# Design review: a nanobody against the AP-1 gamma-1 GAE domain

The target was the GAE domain of human AP-1 complex subunit gamma-1.

Target sequence: AGIPSITAYSKNGLKIEFTFERSNTNPSVTVITIQASNSTELDMTDFVFQAAVPKTFQLQLLSPSSSIVPAFNTGTITQVIKVLNPQKQQLRMRIKLTYNHKGSAMQDLAEVNNFP

Starting nanobody, numbered sequentially along the chain: EVQLVESGGGLVQPGGSLRLSCAASGFTFSDYYMSWVRQAPGKGLEWIGRISTGGSTYYNPSLKSLVTISRDNSKNTLYLQMNSLRAEDTATYYCARNDPDLYEGSDPLLGLDYWGQGTTVTVSS

Nothing was assayed, and all structures and effects on binding described here are a model's predictions.

## CDR3 and the target's arginines

The first variant carried L110Q in the binder's CDR3 loop. The leucine had rested against target Q50, A51, A52, R94, I95 and K96, with a backbone hydrogen bond to R94. Predicted binding dropped sharply from that of the starting design. The model could not place the variant with confidence, probably because a polar amide was a poor replacement for a hydrocarbon lying among alanines and the aliphatic stems of basic residues.

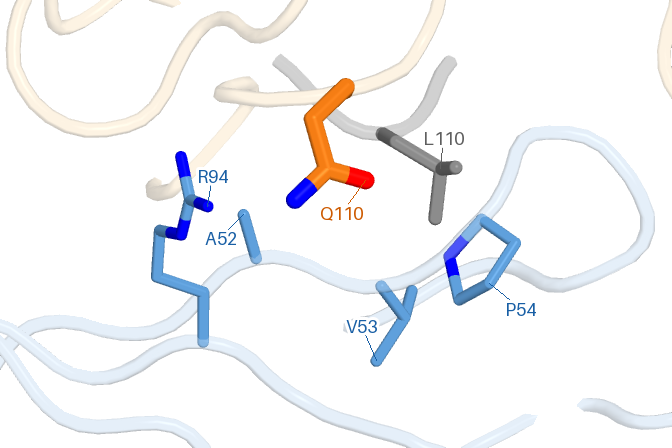
L110Q near target A52, V53, P54 and R94, with the old binder overlaid on the new pose, the old side chain gray, the new one orange and target residues blue. In every panel, a dashed line is a polar contact in that particular model; the text follows the consensus of the predictions, so the two can differ.

D101E lengthened a binder aspartate that formed a salt bridge with target R92 and a main-chain hydrogen bond with target K55. Incorporating it reduced predicted affinity. The K55 bond survived and binder S106 gained a hydrogen bond to target Q50, but the salt bridge disappeared. Since the charge was unchanged, side-chain length seemed to matter.

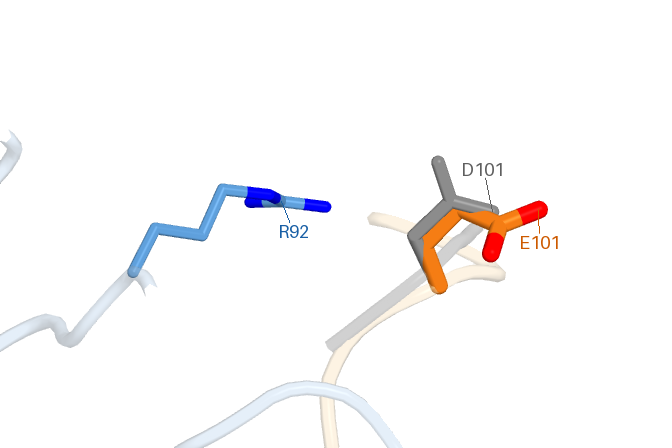
D101E beside target R92.

D101Y replaced the same partner of target K55 and R92 with an aromatic residue. The model placed it far below the incumbent, still the starting design. No reliable bound arrangement emerged, and the lost charge, the added bulk or both may have been responsible.

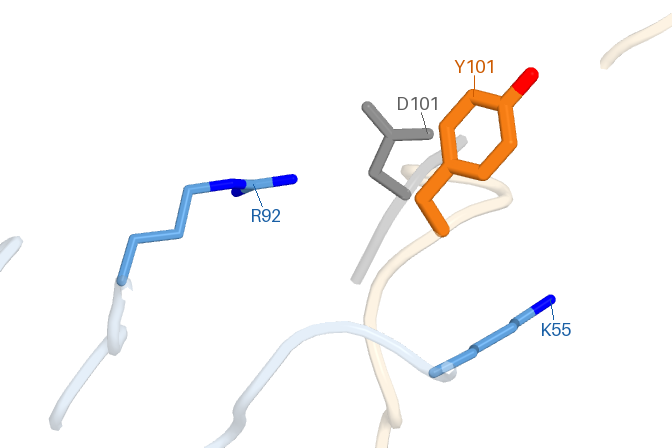
D101Y with target K55 and R92.

The binder was next changed by D113Y, at a CDR3 aspartate that only grazed target R94. What followed was a severe impairment of predicted binding. The complex could not be modelled confidently. So faint an original contact did not explain this, although the aspartate may have supported the loop's shape or attracted the basic surface from a distance.

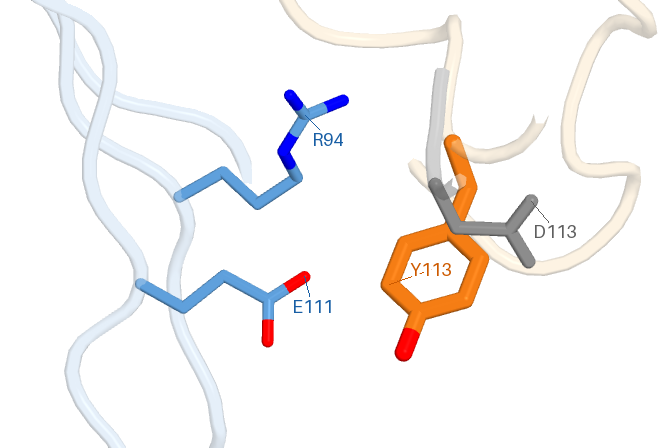
D113Y with target R94 and E111.

## Proline, glycine and the CDR3 backbone

P100E replaced a binder proline whose backbone accepted a hydrogen bond from target K55. With this substitution, computed affinity rose slightly, and the variant became the incumbent. The glutamate made no persistent contact with the target, so any benefit was probably indirect, perhaps from a freer backbone or from extra negative charge near a basic site.

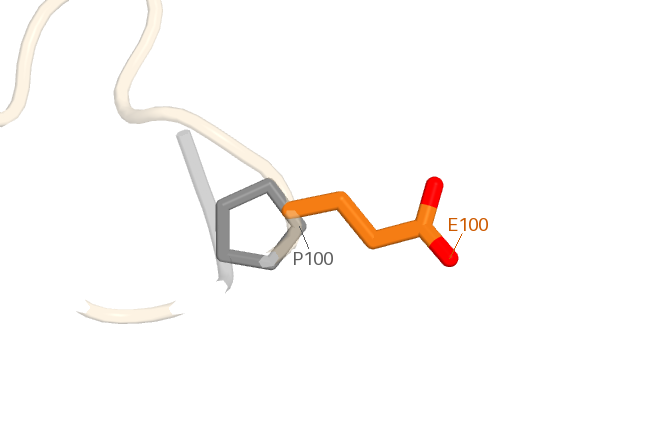
P100E, with no target residue near enough to be drawn.

G111D added a carboxylate at a binder position in marginal contact with target R94. Modelled in the complex, this variant seemed to bind about as well as the P100E incumbent, and it was not kept. The aspartate likewise only brushed R94. Binder framework residue L45 gained contact with target L109, and binder E104 formed a salt bridge with target K55, but these additions brought no evident net gain.

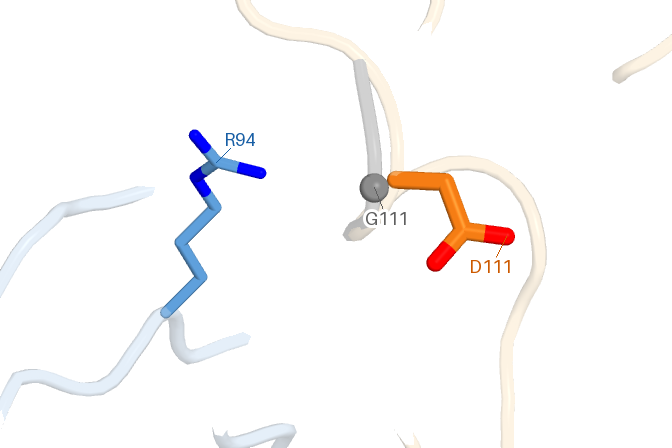
G111D beside target R94.

L102G removed a binder side chain that, in the incumbent, leaned on target K55 while the backbones of the two residues shared a hydrogen bond. Predicted binding rose, and L102G was carried forward with P100E. Glycine kept the backbone bond, while binder Y103 gained contact with target M93 and binder L109 with target K96. A smaller, more flexible residue may have let the rest of the loop settle against the target's strands.

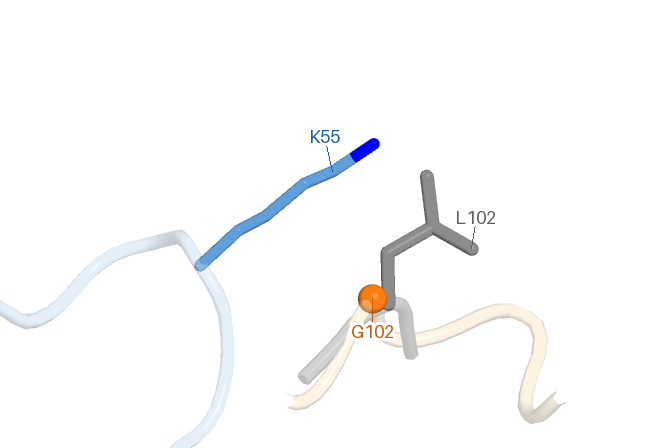
L102G beside target K55.

## The strand pairing at target V53, and CDR2

E104F put an aromatic ring on a binder residue whose main chain was hydrogen-bonded to that of target V53. Incorporating it lowered the expected affinity. The bond persisted and the ring lay against target K55, but binder L45 lost its packing against target Q107, as did binder Y103 against target R92. Nonpolar contact with the lysine was apparently a poor trade for a negative charge near it.

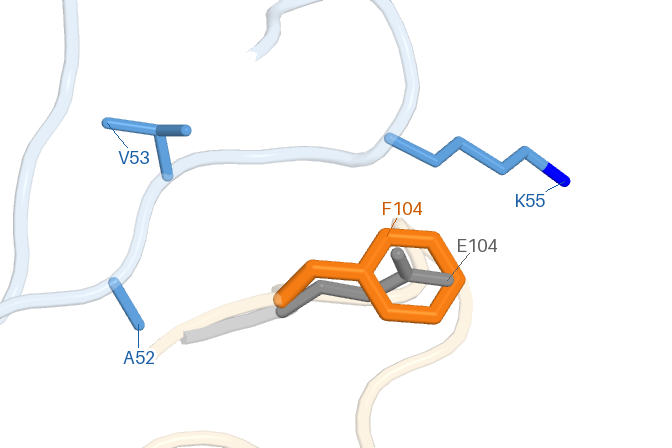
E104F with target A52, V53 and K55.

Y58A trimmed a tyrosine in the binder's CDR2 that had no lasting contact with the target. The prediction put it roughly level with the incumbent, which stayed in place. Alanine made no stable contact either, and although binder Y103 no longer rested against target R92, position 58 appeared to contribute little.

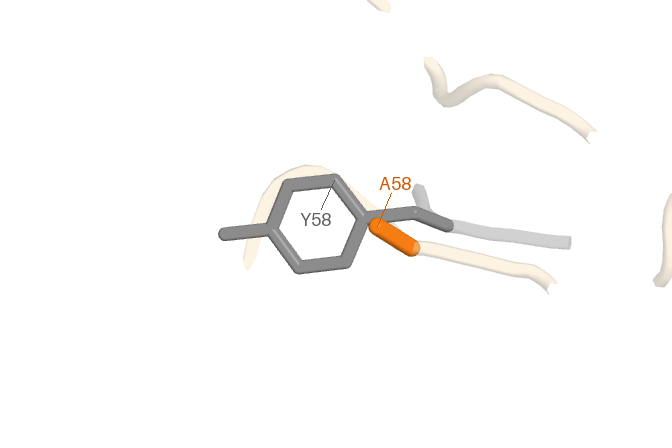
Y58A, with no target residue within drawing distance.

The binder was then changed by E104V, which placed a short, branched side chain at the position paired with target V53. The predicted consequence was weaker binding. Valine kept the pairing and touched target K55, and binder W115 reached target L109. Binder Y103 gained a hydrogen bond to target R92 but lost its packing against R92 and M93, and binder D101 lost its backbone bond to K55. As with phenylalanine, removing the charge may have unsettled neighbouring residues.

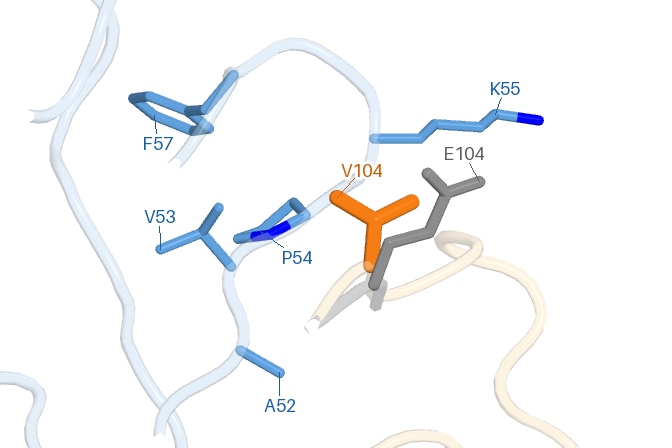
E104V among target A52, V53, P54, K55 and F57.

## The basic surface of target K55, R92 and R94

D99W replaced a binder aspartate that lay against target R94 and formed a salt bridge with it. With tryptophan there, computed affinity fell steeply. The ring covered target A52, V53, P54 and R94, and binder E104 gained contacts with target V53, K55 and Q58. However, the R94 salt bridge was gone, binder D101 lost its links to target K55 and R92, and binder L45 no longer nestled against target Q107. The bulky ring probably displaced polar interactions worth more than the surface it covered.

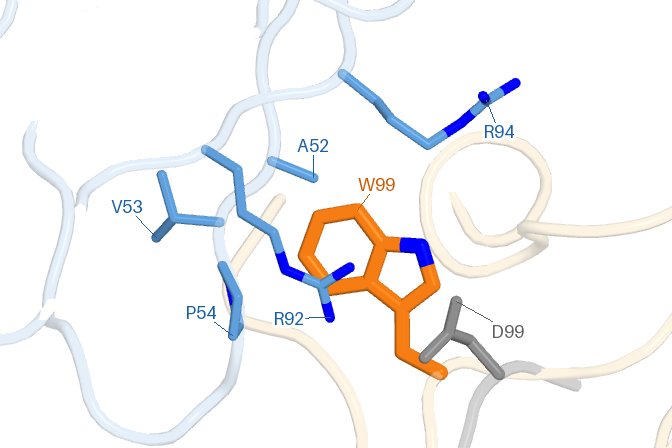
D99W among target A52, V53, P54, R92 and R94.

G111D was tried again, now on the incumbent carrying P100E and L102G, where the glycine still only skimmed target R94. The modelled variant appeared to be a much stronger binder and became the incumbent. The aspartate remained at the fringe of R94. Binder Y103 exchanged packing against target R92 for a hydrogen bond, and binder D99 kept its salt bridge to R94 while losing the accompanying packing. These small shifts did not explain so large a gain. Only L102G distinguished this background from the earlier one, so the more flexible loop may have let the added charge complement the basic surface.

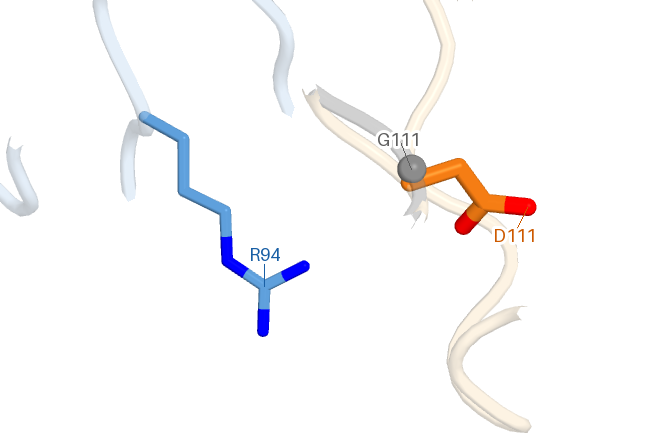
G111D shown next to target R94.

D101E was also revisited on the new incumbent, where the aspartate still bonded to the backbone of target K55 and paired with target R92. Predicted binding dropped. This time glutamate retained the salt bridge and touched target P54, but lost the K55 bond, while binder D99 again lay against target R94. In neither background did glutamate preserve both of aspartate's interactions, which suggested that it was too long for the site.

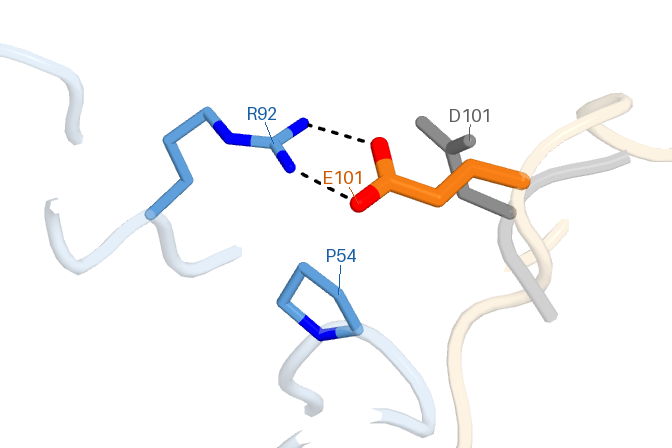
D101E with target P54 and R92.

E104Y placed a hydroxyl-bearing ring at the binder position that paired with the backbone of target V53. Incorporating it reduced modelled affinity. Tyrosine kept that pairing and lay alongside target K55, and binder D99 regained packing against target R94, but binder D101 lost its backbone bond to K55. Every replacement tried at 104 was neutral and touched the lysine, so the lost charge was a plausible common cause, even though E104 formed no steady salt bridge in the incumbent.

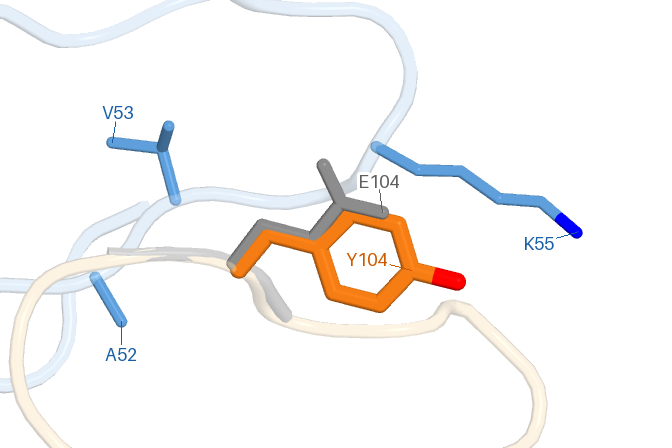
E104Y with target A52, V53 and K55.

## The interface as a whole

The best design carried P100E, L102G and G111D. It was predicted to bind far better than the starting nanobody, and its interface was modelled with confidence.

Final sequence: EVQLVESGGGLVQPGGSLRLSCAASGFTFSDYYMSWVRQAPGKGLEWIGRISTGGSTYYNPSLKSLVTISRDNSKNTLYLQMNSLRAEDTATYYCARNDEDGYEGSDPLLDLDYWGQGTTVTVSS

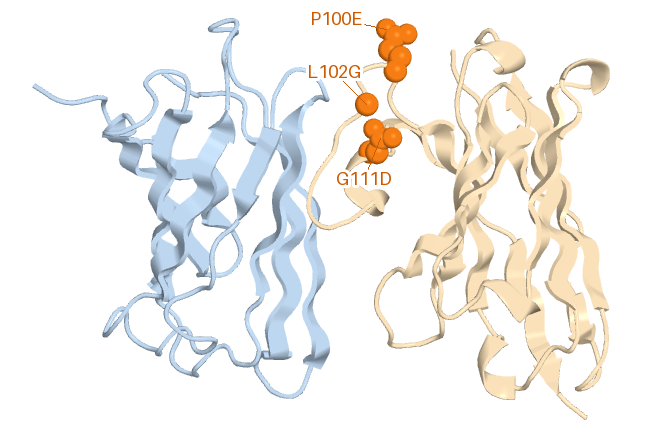
The final complex, with the target pale blue, the binder pale orange and the side chains that differ from the start as orange spheres.

The predictions favored an acidic CDR3 laid along the target's strands and facing its basic residues. Binder D99, D101 and D107 formed salt bridges with target R94, R92 and K96, respectively. Main-chain hydrogen bonds joined binder D101 and G102 to target K55, E104 to target V53, and S106 to target A51. The ring of binder Y103 and the aliphatic L109 and L110 supplied most of the packing, while framework L45 added a backbone hydrogen bond to target Q107. Binder L45, Y103, S106, D107 and L109 were never varied, so their roles rested on the modelled structure alone.

Among the binder positions tested, the model preferred aspartate at 99, 101 and 113, glutamate at 104 and leucine at 110. It also favored glycine at 102, aspartate at 111 once that glycine was present, and, slightly, glutamate at 100. It disfavored a polar amide at 110, a longer acid at 101, and aromatic or hydrophobic replacements for the loop's acids, even where these added contacts.